# Antibody Fv design against an Enterobacterales MarR family transcriptional regulator

Target: MTFMQLEKILLETGRKSDGRALIAYLLDSYDAGVTDTEADSVEAETGLKKTNISAVAKKLSEAKVIEILYLDTSVEGSTLSVLRNGRWSKPFYRLTPQILSLYRRA

Starting Fv, heavy chain (HC) and light chain (LC), each numbered sequentially: VH: EVQLVESGGGLVQPGGSLKLSCAASGFDISDNAMNWVRQAPGKGLEWVARIRHKDRSRDTYYADSVKDRFTISRDDSKNTAYLQMNNLKTEDTAVYYCARLNQAPGTQKYYWGQGTLVTVSS VL: QTVVTQEPSLTVSPGGTVTLTCGSSTGSQYLPLNINWVQQKPGQAPRGLIGSQSQRLSGTPARFSGSLLGGKAALTLSGVQPEDEAEYYCLLFGRSGDVFGGGTKLTVL

Folding the sequences together gives this model.
Amino acid sequence: MTFMQLEKILLETGRKSDGRALIAYLLDSYDAGVTDTEADSVEAETGLKKTNISAVAKKLSEAKVIEILYLDTSVEGSTLSVLRNGRWSKPFYRLTPQILSLYRRA
Amino acid sequence: EVQLVESGGGLVQPGGSLKLSCAASGFDISDNAMNWVRQAPGKGLEWVARIRHKDRSRDTYYADSVKDRFTISRDDSKNTAYLQMNNLKTEDTAVYYCARLNQAPGTQKYYWGQGTLVTVSS
Amino acid sequence: QTVVTQEPSLTVSPGGTVTLTCGSSTGSQYLPLNINWVQQKPGQAPRGLIGSQSQRLSGTPARFSGSLLGGKAALTLSGVQPEDEAEYYCLLFGRSGDVFGGGTKLTVL
Repeated sequence: MTFMQLEKILLETGRKSDGRALIAYLLDSYDAGVTDTEADSVEAETGLKKTNISAVAKKLSEAKVIEILYLDTSVEGSTLSVLRNGRWSKPFYRLTPQILSLYRRA
Repeated sequence: EVQLVESGGGLVQPGGSLKLSCAASGFDISDNAMNWVRQAPGKGLEWVARIRHKDRSRDTYYADSVKDRFTISRDDSKNTAYLQMNNLKTEDTAVYYCARLNQAPGTQKYYWGQGTLVTVSS
Repeated sequence: QTVVTQEPSLTVSPGGTVTLTCGSSTGSQYLPLNINWVQQKPGQAPRGLIGSQSQRLSGTPARFSGSLLGGKAALTLSGVQPEDEAEYYCLLFGRSGDVFGGGTKLTVL
């Protein structure tokens, strides 16, 4: 992935400012050792509205910029899965390897 | 093999200064956040400082107990992180560990160095 | 500020089972996602045992397992060996800095 490809993806979300803010927040979290960020902490720590974050995150996931994961409490341990195993499972955001590579983290 | 080797520890008087080094081998620190963790004699582990990626403006973070006295830095060309400690106090006496934060896909973990002893005493 | 709380000490017989807990002052059912378990034997540097998502790190014996227990992270040792006598820390990652628990001294008698 190139920076121009990412810029095109952000423009196509219709939420370029929120998308950039989300990616920046996830990179800062990654650098601090938090590779999987609970969606609720994004609003609490950035002030971005939860509904706007959720909307842009869905589009970024479809474009393979992030992964949206869910806590799977139906198995032993605390694991994250792309499969949502409950209607109340809260989403977590993870940067994809291609984004990490673009920003020299992998 | 991955190694972190701390150096520069020793005996220093209160109010003095000391600079610790953390030499890395087997990986490139330019792609990693680097941390310092300390352990006072007979006490638990205490996180001290972090420096982020070179490409993230090298943002730094400090425990409140050392803020404004300690400075974490890095020289990626030497594959080395540093901790400059100024205005040292007796409560800064500890073994200081360098640690890299490694993020494998879906996991994160510390890799620990050997430690270097700093003694602050009259 | 976030505080991470662990039992100060625990005792277990060889071959027994013991569970160490790690609670944060914010309380979260997601705590195991953001913590590591770290072992430190006397006179040695710390060593990672359990990584995020309760993943056993390389070289960690199968008798060590991580889990969620009552809103706390838990480390369970099943079939404890004498060499497991050590201090055990939980390490909580955070954006503004990391937090270690106070550590649990495990005695094997």

All structures and binding effects here are model predictions, and experiments might show otherwise.

## CDR-L3 and CDR-H2

Round 1 introduces LC S96K in CDR-L3. The serine's contacts are unknown because the starting design cannot be placed reliably on the target. The mutation is predicted to make the binder stick more tightly, and the variant becomes the working design. The lysine has no steady target partner, so contacts do not explain the gain.

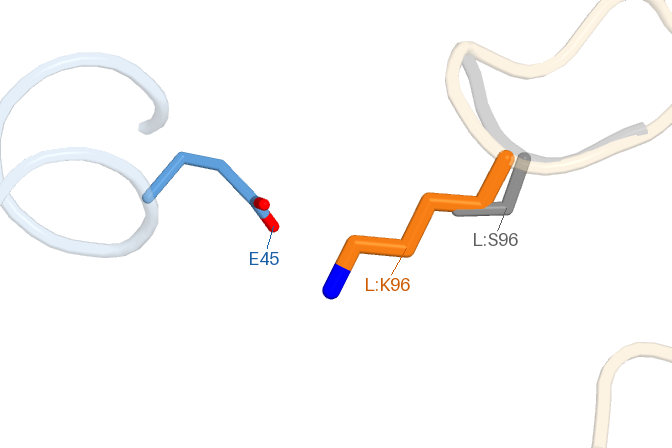
LC S96K is shown with target E45, with the old side chain gray, the new one orange and target residues blue. Throughout, dashed lines are the polar contacts of just the one model drawn; the text follows the consensus of the predictions, so the two can differ.

Round 2 tests HC R52Q in CDR-H2, where the arginine lies against target D28 and forms a salt bridge with it. Predicted binding is greatly weakened relative to the working design. No dependable pose emerges, leaving it unclear whether the lost charge or the glutamine itself is responsible.

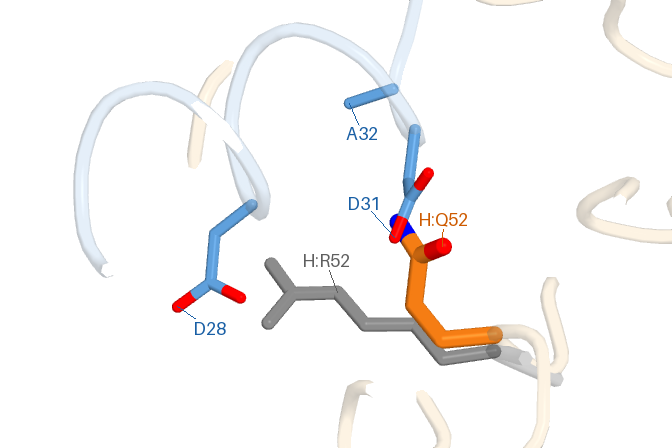
HC R52Q is overlaid on the earlier pose with target D28, D31 and A32.

Round 3 pairs HC R56T in CDR-H2 with HC N102F in CDR-H3. HC R56 forms a salt bridge with target D28 and rests against the like-charged R105, while HC N102 has no consistent contact. With these mutations, the modelled binder grips worse. Its placement is uncertain, and although the lost salt bridge is a plausible cause, neither mutation is isolated.

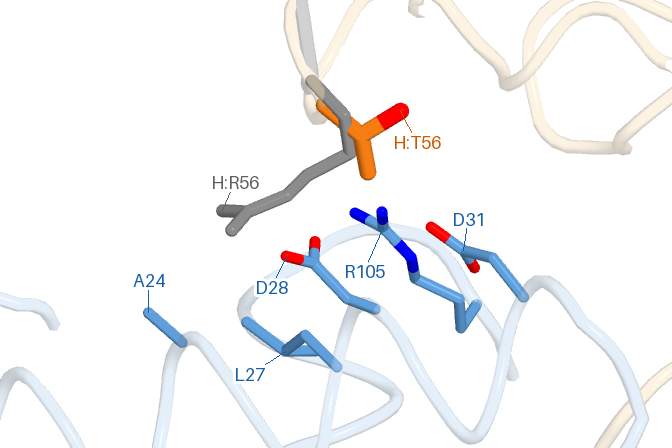
HC R56T is overlaid on the earlier pose with target A24, L27, D28, D31 and R105.

Round 4 makes HC R52N, again replacing an arginine paired with target D28. The computed verdict is unfavorable. The variant has no reliable pose, suggesting that neither amide side chain substitutes well in this background.

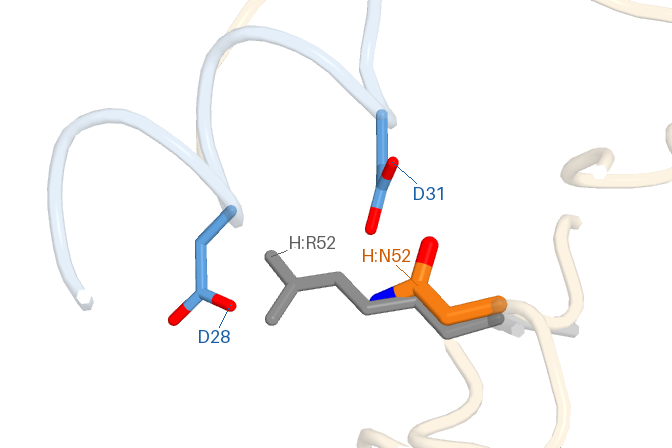
HC R52N is overlaid on the earlier pose with target D28 and D31.

Round 5 places LC G94Y in CDR-L3, where the glycine only grazes target A32 and V34. After this mutation, the binder is expected to bind far more loosely. The pose becomes uncertain, perhaps because the ring lacks room or the loop needs glycine's backbone freedom.

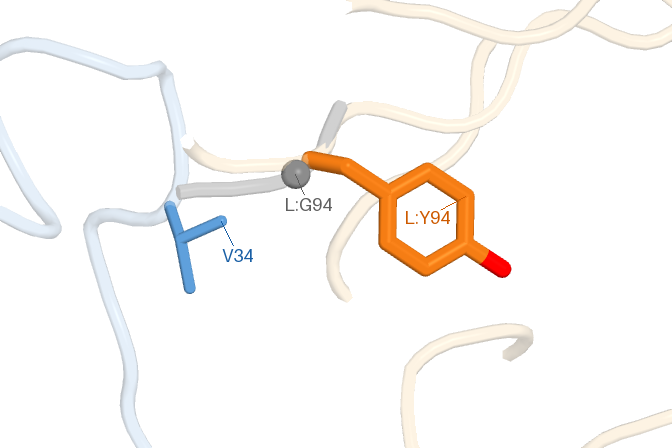
LC G94Y is shown with target V34.

## CDR-H2, CDR-H3 and CDR-L1

Round 6 combines HC H53R, N102F and P105E with LC L31I. HC H53 in CDR-H2 rests on target R105, and HC P105 in CDR-H3 on target R94. HC N102 and the CDR-L1 residue LC L31 have no steady partners. Put simply, the set makes the modelled binder stick more tightly, and all four mutations are carried forward.

The pose shifts. HC E105 forms a backbone-to-backbone hydrogen bond with target A106, LC I31 brushes target L71, and HC R53 and F102 make no lasting contact. The unchanged LC N34 gains hydrogen bonds to the backbone of target T35 and D36, while HC L101 leaves target G33. The gain may come from this reseating, but no single mutation can be credited.

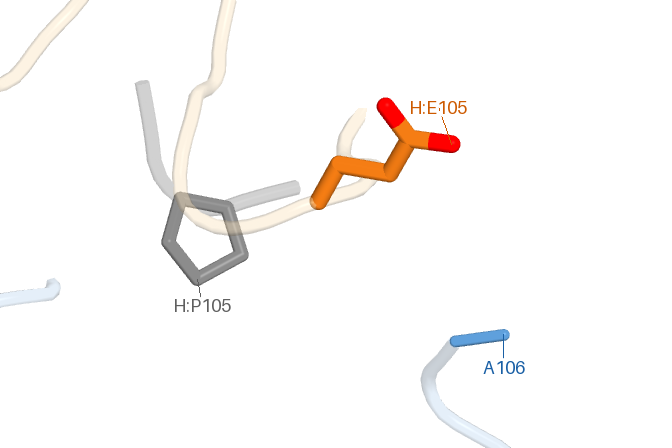
HC P105E is shown with target A106, with the old binder overlaid on the new pose.

Round 7 tests HC R52L. The arginine now hydrogen-bonds to the backbone of target D28 in addition to its packing and salt bridge. Predicted binding is about unchanged, and the working design stays. The leucine lies against target D31 and A32. HC R50 reaches target A32, and HC R53 reaches target D31 and the R104 backbone, while HC R56 loses its packing against D31. The new contacts plausibly offset the lost salt bridge.

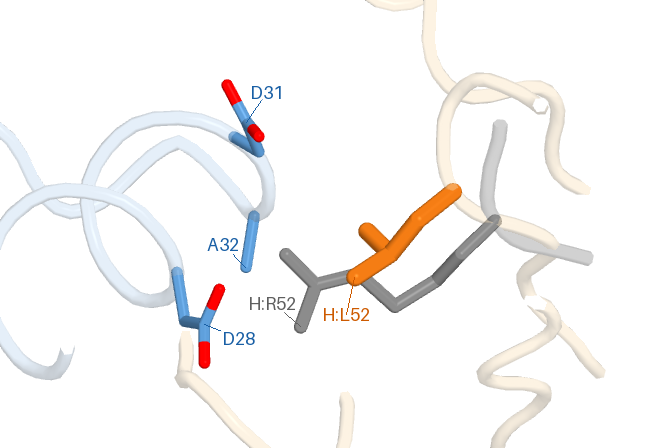
HC R52L is shown with target D28, D31 and A32.

## The light chain along target residues 25 to 45

Round 8 combines HC A33K with LC N34K, R95Y and D98L. HC A33 in CDR-H1 has no steady contact, while LC N34 in CDR-L1 engages target V34 and the T35 and D36 backbone. In CDR-L3, LC D98 skims target A32, and LC R95 forms salt bridges with target D28 and E45, lies against Y25 and S29, and hydrogen-bonds to S29. With this set, the predicted grip is far worse. No clear pose remains. Disrupted polar contacts may be responsible, but the individual effects cannot be separated.

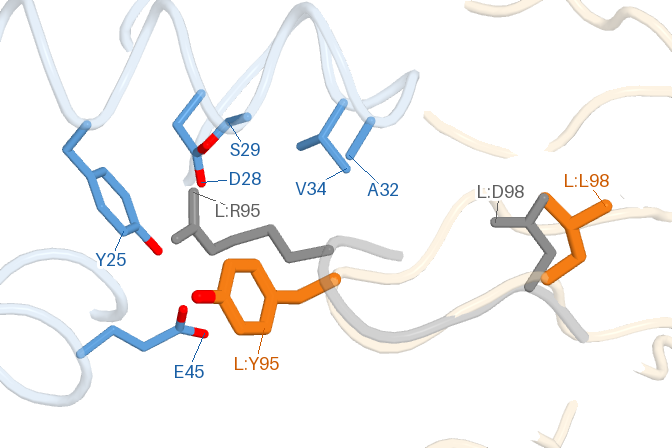
LC R95Y and D98L are overlaid on the earlier pose with target Y25, D28, S29, A32, V34 and E45.

Round 9 makes LC R95P alone, replacing the arginine that spans target D28 and E45. The computed verdict is unfavorable. Proline only brushes target Y25, S29, A32 and V34. LC K96 picks up a salt bridge with target E45. HC R52 gains one with target D31, but nears the like-charged R105 and loses its D28 backbone bond. These rearrangements apparently cannot replace a long cation held between acidic side chains.

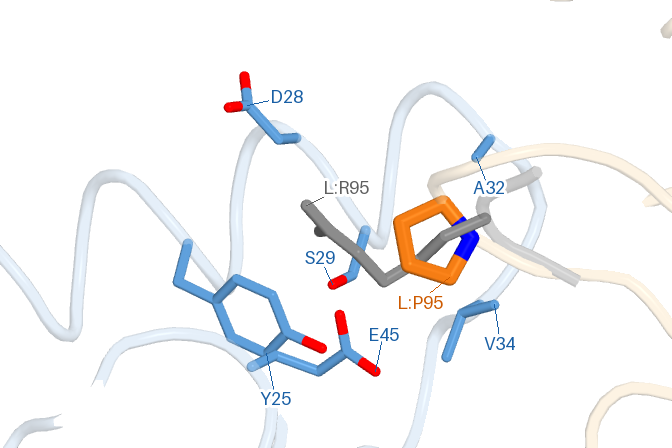
LC R95P is shown with target Y25, D28, S29, A32, V34 and E45.

## CDR-L1 near target D36, with CDR-H2

Round 10 pairs HC R52S with LC L33R. HC R52 holds target D28, while LC L33 in CDR-L1 sits against target D36, L71, L80 and F92. After these mutations, the binder is expected to bind far more tightly, and both enter the working design.

HC S52 has no steady contact. LC R33 forms a salt bridge with target D36 and lies against R94 despite their shared charge. HC R50 settles onto target A32 and HC R53 onto target D31 and R105, while LC N34 loses its contacts with target V34, T35 and D36. The new ion pair and extra room in CDR-H2 may both contribute.

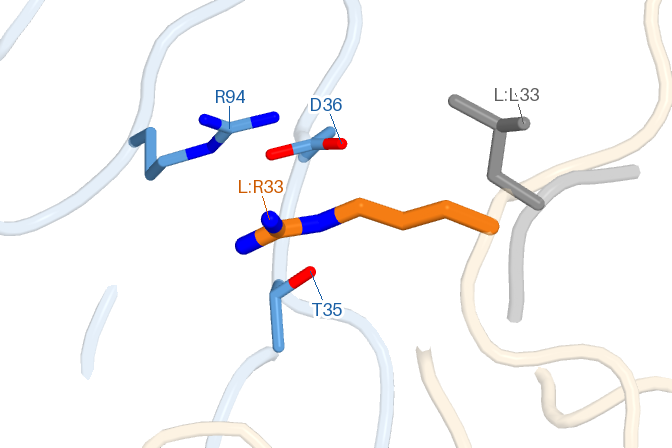
LC L33R is shown with target T35, D36 and R94, with the old binder overlaid on the new pose.

Round 11 tests LC N34L, where the asparagine now hydrogen-bonds to the backbone of target G33. The mutation makes the modelled binder stick much less tightly. The variant cannot be placed with confidence. Leucine is similar in size but its side chain cannot hydrogen-bond, which suggests that the amide matters.

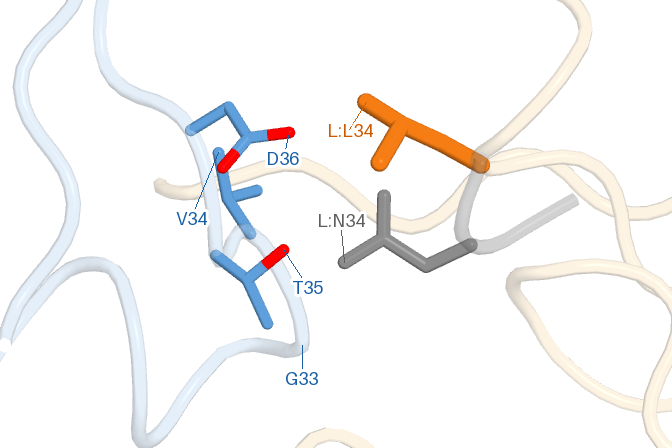
LC N34L is overlaid on the earlier pose with target G33, V34, T35 and D36.

Round 12 combines HC R53E with LC R33T. The first arginine rests on target D31 and R105, and the second pairs with target D36 and touches R94. Predicted binding is greatly weakened relative to the working design. HC E53 puts negative charge beside target D31, and LC T33 offers target D36 only a hydrogen bond. HC Q108 gains a bond to the target Y30 backbone, but HC R50, D55 and R56 lose contacts with target A32, R105 and A24, respectively. Poorer charge matching at either site could explain the drop.

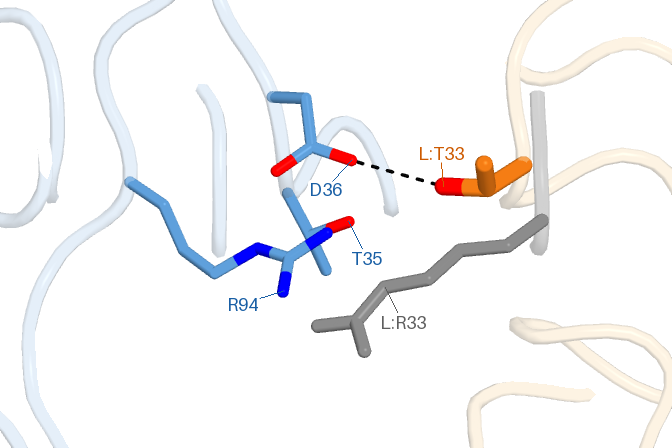
LC R33T is shown with target T35, D36 and R94.

## Around the target helix bearing D28, D31 and A32

Round 13 makes HC R56I. The arginine forms salt bridges with target D28 and D31, bonds to the A24 backbone and sits near R105. With isoleucine, the predicted grip is worse. The new side chain lies against target L27, HC Y61 gains a hydrogen bond to target D28, and HC Q103 loses its packing against target D31. Hydrophobic contact seems a poor exchange for the arginine's polar network.

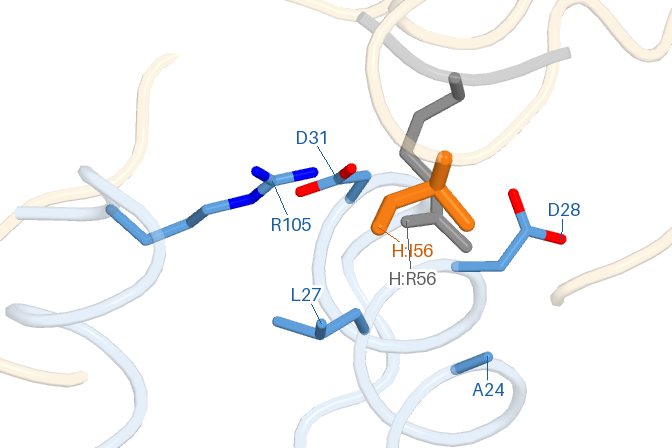
HC R56I is shown with target A24, L27, D28, D31 and R105.

Round 14 tests HC R50I in CDR-H2, where the arginine rests on target A32. The computed verdict is strongly unfavorable. No trustworthy pose results. That modest contact hardly explains such a loss, so the arginine may also support the binder's loop arrangement.

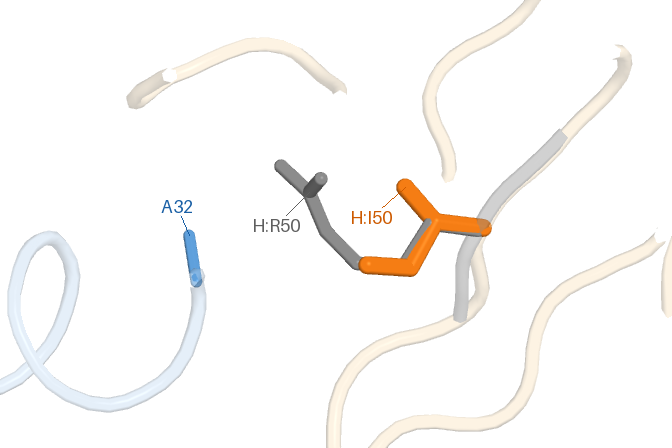
HC R50I is overlaid on the earlier pose with target A32.

Round 15 pairs LC R95E with LC D98E. The arginine engages target Y25, D28, S29 and E45, while the aspartate grazes target A32. After these mutations, the binder is expected to bind far more loosely. Its pose is unresolved. Repulsion from target D28 and E45 is the likeliest cause, although the conservative LC D98E is not tested alone.

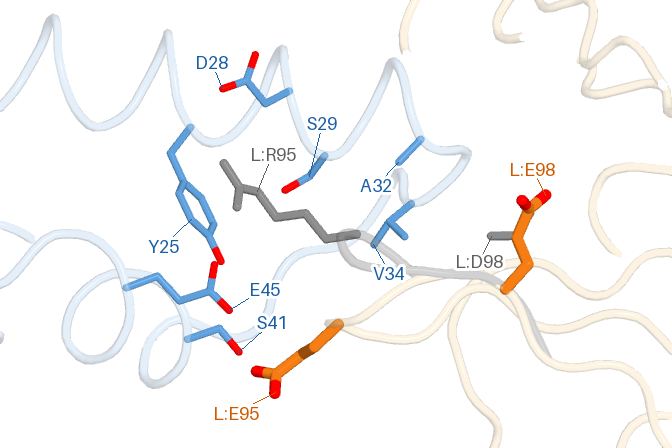
LC R95E and D98E are overlaid on the earlier pose with target Y25, D28, S29, A32, V34, S41 and E45.

Round 16 combines HC R56K with LC N34L, replacing the arginine that holds target A24, D28 and D31 and the asparagine bonded to target G33. Put simply, the pair makes the modelled binder stick much less tightly. No reliable pose is found. Because LC N34L alone causes a large predicted loss, this says little about lysine at HC 56.

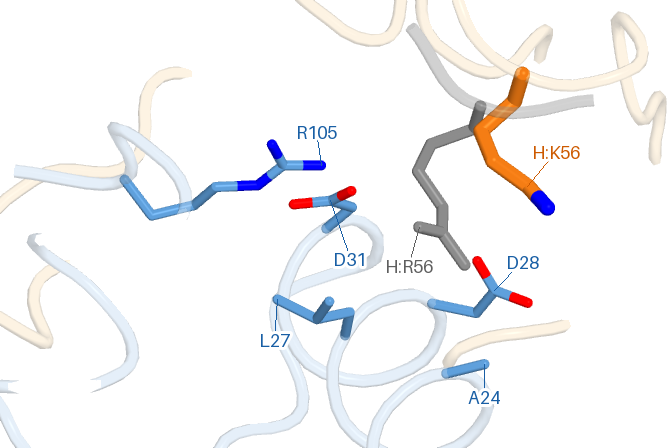
HC R56K is overlaid on the earlier pose with target A24, L27, D28, D31 and R105.

## The whole interface

The best design is the one from round 10, with a confidently modelled interface and far better predicted binding than the start. It carries HC R52S, H53R, N102F and P105E, and LC L31I, L33R and S96K.

Final Fv: VH: EVQLVESGGGLVQPGGSLKLSCAASGFDISDNAMNWVRQAPGKGLEWVARISRKDRSRDTYYADSVKDRFTISRDDSKNTAYLQMNNLKTEDTAVYYCARLFQAEGTQKYYWGQGTLVTVSS VL: QTVVTQEPSLTVSPGGTVTLTCGSSTGSQYIPRNINWVQQKPGQAPRGLIGSQSQRLSGTPARFSGSLLGGKAALTLSGVQPEDEAEYYCLLFGRKGDVFGGGTKLTVL

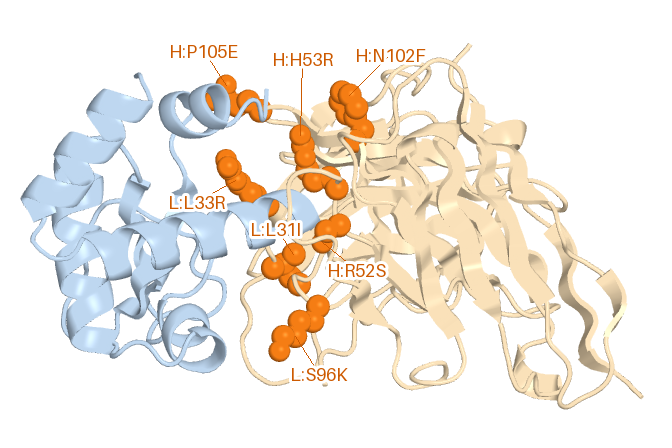
The final complex shows the target in pale blue, the binder in pale orange and the side chains that differ from the start as orange spheres.

The predictions favor long, positive side chains facing the target's acidic residues: HC R56 at target D28 and D31, LC R95 at target D28 and E45, LC K96 at target E45, and LC R33 at target D36. Single substitutions support HC R56 and LC R95, whereas the evidence for LC R33 and HC R53 comes only from combined mutations. HC 52 can do without its charge, at least in the later backgrounds.

The predictions also favor keeping the LC N34 amide at the target G33 backbone, HC R50 against target A32, and glycine at LC 94. Other modelled contacts remain untested, including the LC Y30 ring on target L71, L80 and F92, HC Q103 on target Y30 and D31, and HC D55 paired with target R105. The changes to avoid are acidic side chains facing target D28, D31 or E45, hydrophobic replacements at HC 50, HC 56, LC 34 or LC 95, and a bulky ring at LC 94.